The target was a metal-binding protein from Bacteroidota, possibly a single domain of it.

Target sequence: MIRHVELGATPISRLRTLSALVGIGRVSLGGNRPGKIYGLLTCRAGKRMNVANRVFFSDEAEAILAGFRPCAVCLPAQYKAWQREQ

Starting minibinder: DDELKKLNIYVVKYGENVIVKFEDKKDSNNVMYLIFYIDKNGKLYVYYYEGGKLIELAEAIAKLIYWLFEDYVEPVRNQ

In silico complex, binder last:
Amino acid sequence: MIRHVELGATPISRLRTLSALVGIGRVSLGGNRPGKIYGLLTCRAGKRMNVANRVFFSDEAEAILAGFRPCAVCLPAQYKAWQREQ
Amino acid sequence: DDELKKLNIYVVKYGENVIVKFEDKKDSNNVMYLIFYIDKNGKLYVYYYEGGKLIELAEAIAKLIYWLFEDYVEPVRNQ
């Protein structure tokens, strides 16, 4: 799990680092750390999330291991499966 | 978006391209250029301009970058 604020000192350096990590497959998912919710990098519900709250994962297994649940908006099938297991 | 609020963002249409320059509000020497192009079939291309070269971004990154900046790009592209 990587915190968005850890990617660099400035907004531009964070964007460069994020783009590089996505390009090499190190990051494929985002998350809200306080809510323990993971989802697509392009989830509309997470678009305006504060940088201090955003985290990144390489895959679903990493997010689940960190105790995050799928986003009901962008991952509705995964969310429904998660609900059945609660 | 807390991240975008820290930037000065300038957008211009140049031919079929939309060019976005953004600079850090606290350091005007910390700048980045992105070029957005959508072809006739709706396929998105995003280029990163640095050191006199255009570098095409991979599709996954291009989609993420477009998603982040679409509110700036789409009004200009449709003019």

Every structure here was computed rather than measured, and every verdict on binding is a prediction drawn from the modeled interface.

## Variant 1: E3R

Binder E3, in the N-terminal loop, packed against target P11 and V51 and formed a salt bridge with target R14. With E3R, the variant scored below the starting design, which remained the incumbent, or best design so far. The arginine could not be placed reliably. Reversing the charge probably turned an attraction to R14 into a repulsion.

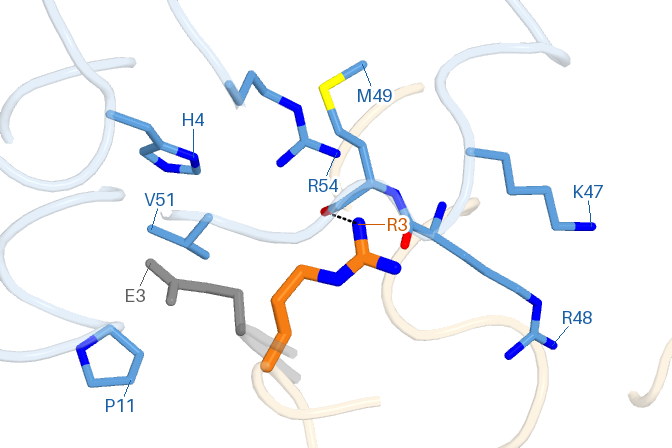
E3R near target P11, R48 and V51, with the old side chain in gray, the new one in orange and target residues in blue. Dashes in these pictures mark polar contacts in a single prediction; a bond that most other predictions lack is treated as absent in the text.

## Variant 2: K6N

K6N replaced a loop lysine that rested on target P11, close to the like charge of target R14. The predicted effect was negative, and no dependable pose emerged. Losing the lysine's long aliphatic stem against the proline may have cost more than removing the repulsion saved.

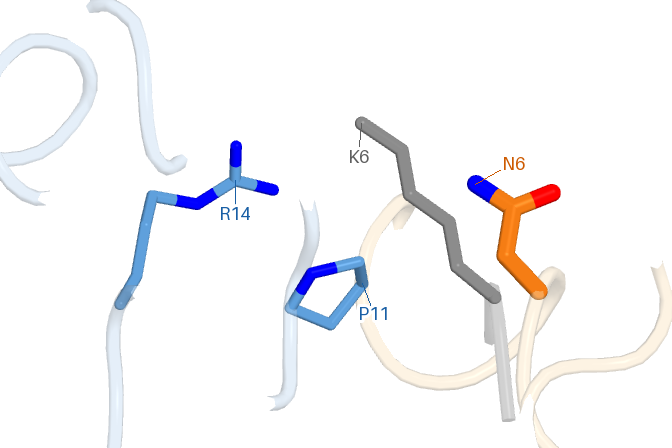
K6N beside target P11 and R14.

## Variant 3: D1N

The binder's first residue only grazed target R48, and D1N neutralized its side chain. The variant scored level with the incumbent and was not kept. The asparagine brushed target K47 and R48, suggesting that this side chain was too peripheral for its charge to matter much.

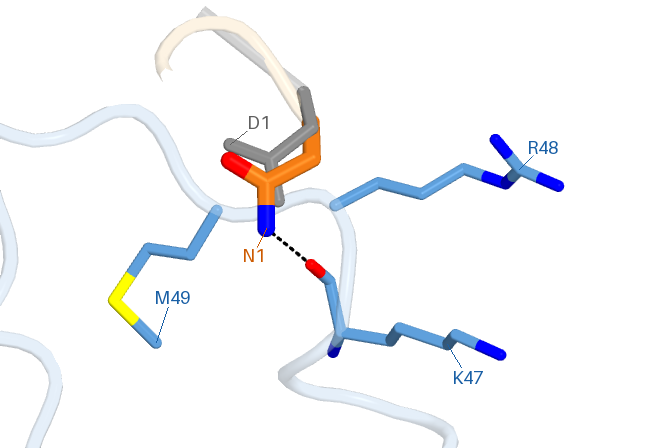
D1N with target K47, R48 and M49.

## Variant 4: E3Y

E3Y put an aromatic ring in place of the glutamate that paired with target R14 and lay against P11 and V51. This mutation was expected to hurt severely. The tyrosine's position was uncertain, but it could not supply the salt bridge, and its bulk may have fitted the site poorly.

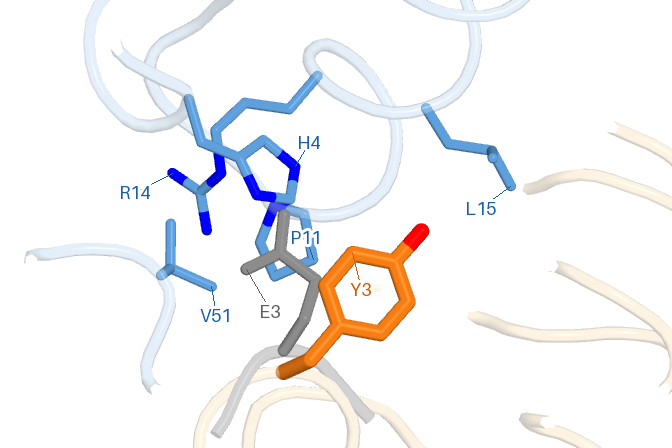
E3Y among target H4, P11, R14 and V51.

## Variant 5: D24N and N30V

D24N altered a strand 2 residue at the fringe of target T10, P11 and I12. N30V, on strand 3, removed an amide from a residue that hydrogen-bonded to T10 and packed against I12. Together they scored below the incumbent, without a trustworthy pose. Loss of the hydrogen bond was a plausible cause, though neither mutation was isolated.

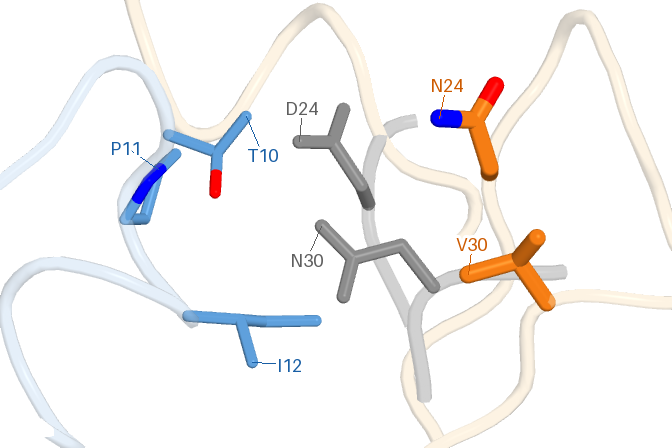
N30V and D24N near target T10, P11 and I12.

## Variant 6: L7Q and W67Q

L7Q changed a strand 1 leucine that lay on target P11 and I12. W67Q changed a helix tryptophan that packed against target T42, C43 and K47, with hydrogen bonds to the backbone of T42 and from its own backbone to K47. The predicted effect was strongly negative, and the new contacts could not be assigned. Polar amides at two packing sites may have been costly, but the share of each was unknown.

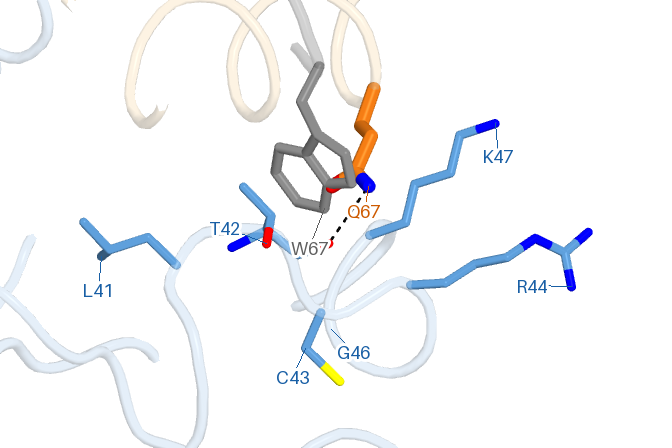
W67Q beside target T42, C43, R44 and K47.

## Variant 7: D24L

D24L made a hydrophobic residue of the strand 2 aspartate that skirted target T10, P11 and I12. The variant scored far below the incumbent and yielded no reliable pose. The aspartate's faint contacts did not explain so large a loss.

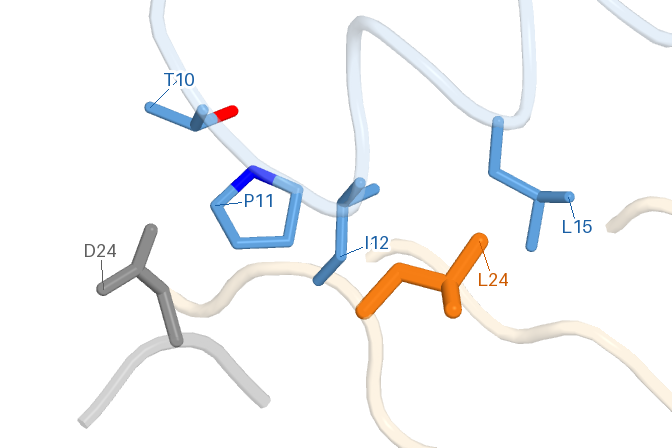
D24L, laid onto the earlier design's pose, with target T10, P11, I12 and L15.

## Variant 8: D2Y and N30Y

D2Y replaced a loop residue in light contact with target N50 and V51, while N30Y replaced the asparagine that engaged target T10 and I12. The pair was expected to hurt, and neither ring could be located with confidence. As in variant 5, disruption of the T10 hydrogen bond was possible, but a second mutation clouded the reading.

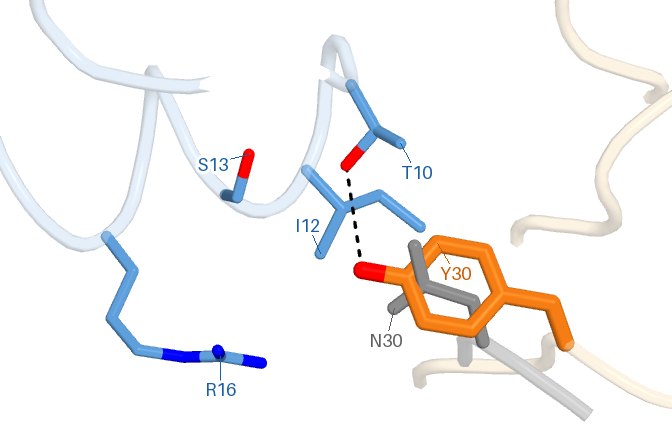
N30Y near target T10, I12, S13 and R16.

## Variant 9: L64Y

On the binder's helix, L64Y enlarged a leucine that packed against target L41. The predicted effect was strongly positive, and the variant became the incumbent. The tyrosine kept L41 and also reached target L18, while binder I61 lost its contact with target G23 and binder F69 lost target L15. Spanning two leucines probably buried more nonpolar surface in this setting.

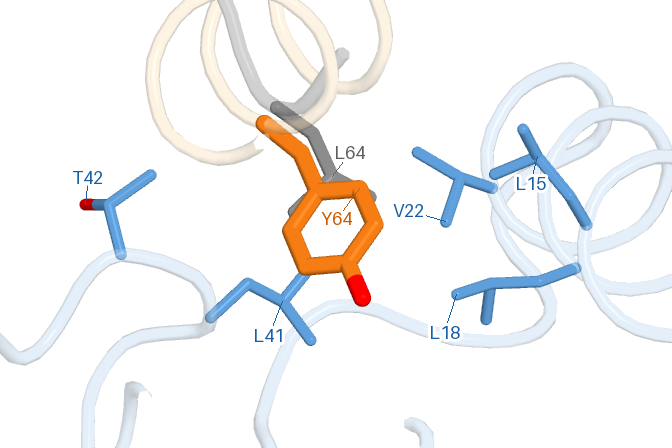
L64Y among target L15, L18, V22 and L41.

## Variant 10: F22L and W67V

F22L trimmed a strand 2 residue lying on target I12 and L15, and W67V trimmed the tryptophan on target T42, C43 and K47. The variant scored above the incumbent, and both mutations were carried forward.

Binder L22 retained only I12. Binder V67 packed against target T42, R44 and K47, keeping the backbone hydrogen bond to K47 but not the bond to T42. Elsewhere, binder M32 reached target L15, binder I61 reached target L18, and binder E70 gained a salt bridge with R44. Smaller nonpolar side chains may have let their neighbors settle closer, although neither mutation could be credited alone.

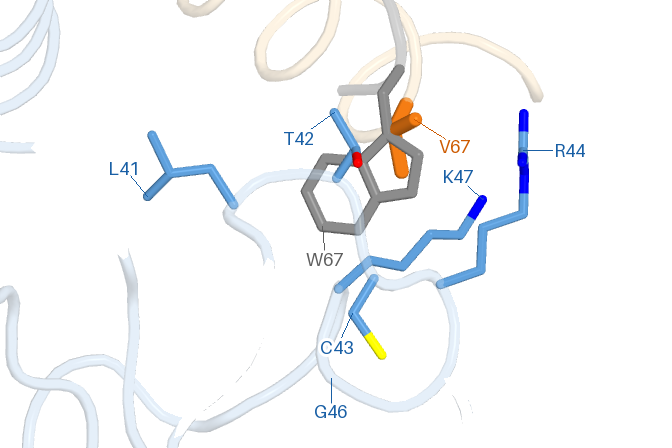
W67V with target T42, C43, R44 and K47.

## Variant 11: E3D

E3D shortened by one methylene the loop acid that met target P11, V51 and R14. It was expected to help and joined the incumbent. The aspartate kept the same packing partners and the salt bridge, so the contacts alone did not account for the gain. Taken with E3R and E3Y, the result suggested that the site favored a negative charge, perhaps best on a short, less flexible side chain.

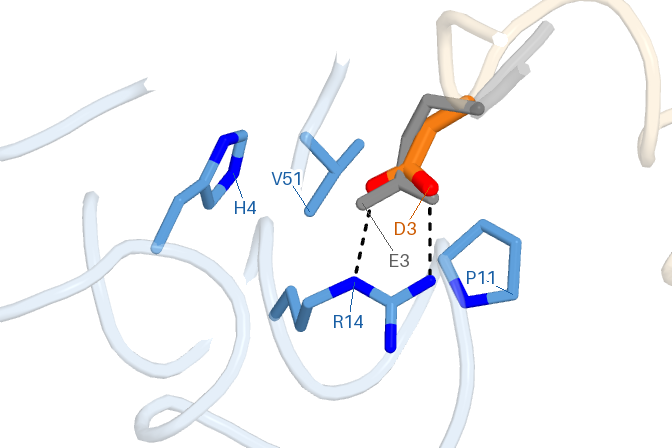
E3D among target H4, P11, R14 and V51.

## Variant 12: I61A and Y64V

Two helix residues shrank together: I61A at a position touching target L18, S19 and V22, and Y64V at one touching target L18 and L41. The predicted effect was positive, making this the new incumbent.

Both positions let go of L18 but kept their other partners. Binder A58 gained target G23 and binder F69 regained target L15, whereas binder M32 left L15 and binder V67 no longer packed against target K47. The helix may have reseated itself, exchanging the tyrosine's reach for contacts along its length. The best size at position 64 thus appeared to depend on its neighbors.

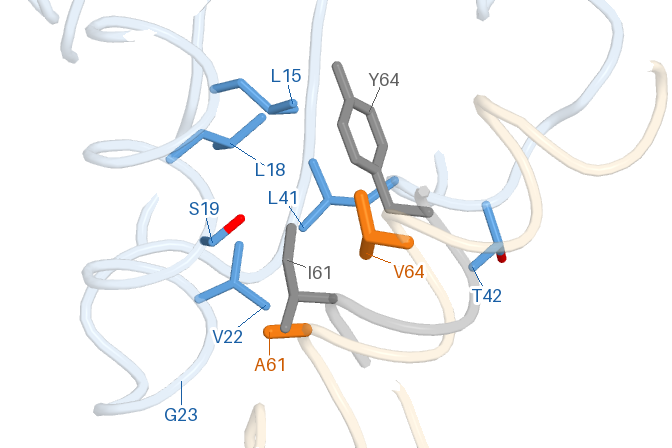
Y64V and I61A facing target L18, S19, V22 and L41.

## Variant 13: L7S

L7S put a small polar residue where the strand 1 leucine packed against target P11 and I12. The variant scored about the same as the incumbent, so the leucine stayed. Serine only skimmed those residues, but binder L22 packed more firmly on I12 and binder I65 met target S19, which may have compensated.

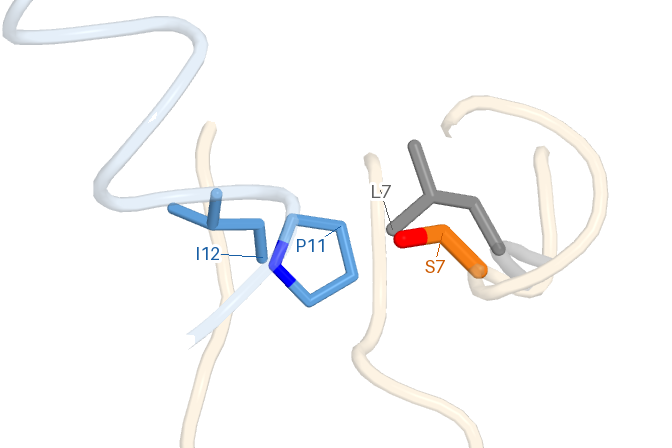
L7S beside target P11 and I12.

## Variant 14: E70D

E70D shortened a helix glutamate that leaned on target R44 and formed salt bridges with both R44 and K47. The predicted effect was neutral, and the mutation was not retained. Aspartate lost the packing but held both bridges, implying that charge mattered more than length here.

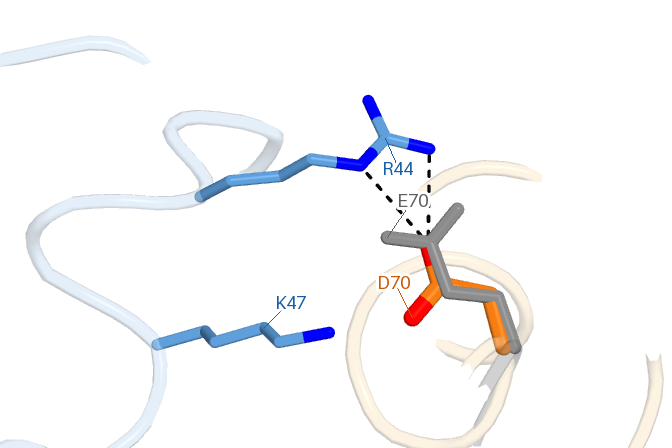
E70D with target R44 and K47.

## Variant 15: A60K

A60K added a long, charged side chain at a helix position that scarcely reached target V22. It was expected neither to help nor to hurt, and the incumbent stood. The lysine remained just as marginal, probably because it pointed away from the interface. Binder L22 gained packing on target I12, while binder D1 lost a backbone hydrogen bond with target V51.

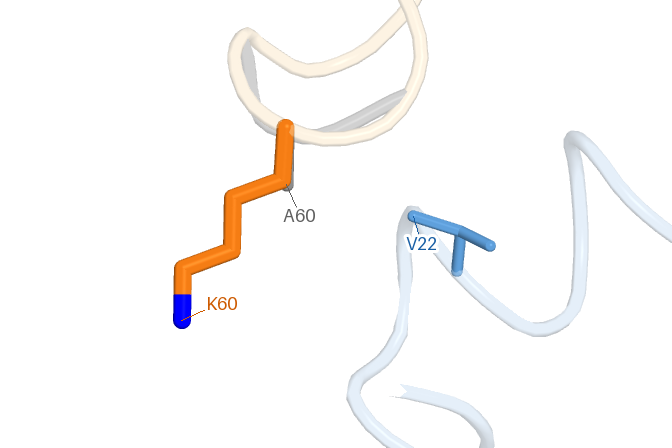
A60K near target V22.

## Variant 16: L22I

L22I moved the branch point of a strand 2 side chain that by now made only glancing contact with target I12 and L15. The variant scored on a par with the incumbent and was set aside. Isoleucine packed against I12, binder M32 met target R16, and binder Y48 and I65 engaged target S19. The hydrogen bond from binder N30 to target T10 disappeared, possibly offsetting those additions.

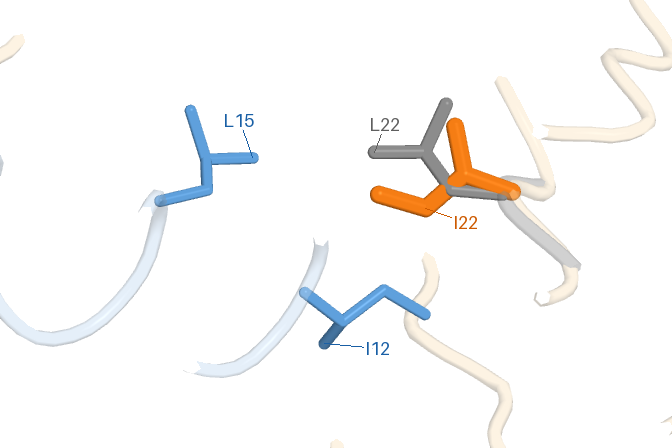
L22I beside target I12 and L15.

## Variant 17: E50Y and L68V

E50Y removed a strand 4 acid that paired with target R16, and L68V changed a helix residue whose backbone hydrogen-bonded to target R48. Their joint predicted effect was negligible, and neither was adopted.

The tyrosine packed against target I12 and R16, while the valine made no lasting contact. The N-terminus also changed partners. Binder D1 exchanged backbone hydrogen bonds with target N50 and V51 for a salt bridge with target R54, and binder D2 gave up its bridge to R48 to engage N50 and V51. These gains and losses may have roughly cancelled.

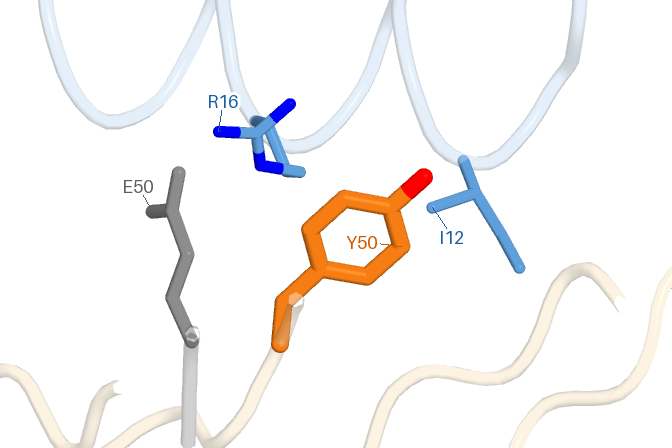
E50Y with target I12 and R16.

## The final design

Variant 12 was the best overall. It carried E3D, F22L, I61A, L64V and W67V relative to the starting design, scored far above it, and had a confidently predicted interface.

Final sequence: DDDLKKLNIYVVKYGENVIVKLEDKKDSNNVMYLIFYIDKNGKLYVYYYEGGKLIELAEAAAKVIYVLFEDYVEPVRNQ

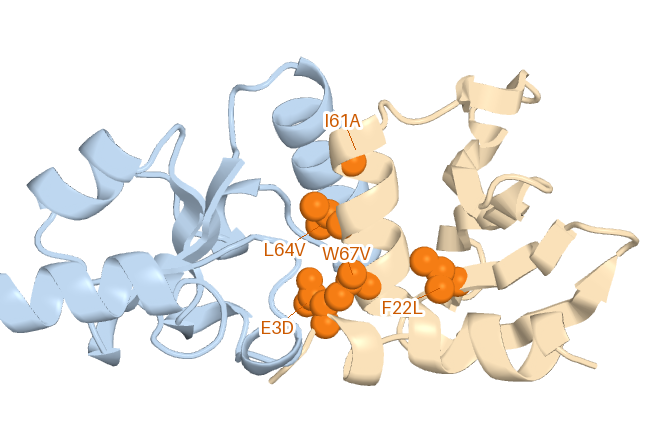
The whole final complex, with the target in pale blue, the binder in pale orange and side chains that differ from the start as orange spheres.

## What the target wanted from a binder

The predictions favored acids facing the target's basic residues. The clearest case was binder position 3, opposite target R14, where aspartate did best. Binder E70 and D71 met the target's R44, K47 and R48 cluster, and either acid served at position 70.

Along the binder's helix, the predictions favored compact nonpolar residues in combination: A61 on target S19 and V22, V64 on target L41, and V67 on target T42 and R44. The larger binder residues I65 and F69 covered target L15. On the binder's sheet, L7, N30 and M32 covered target I12, with N30 also hydrogen-bonding to target T10, although position 7 tolerated serine.

The binder changes to avoid were arginine or tyrosine at position 3, asparagine at 6 and leucine at 24. Replacing N30 and placing glutamines at 7 and 67 were also disfavored, though only on the evidence of paired mutations.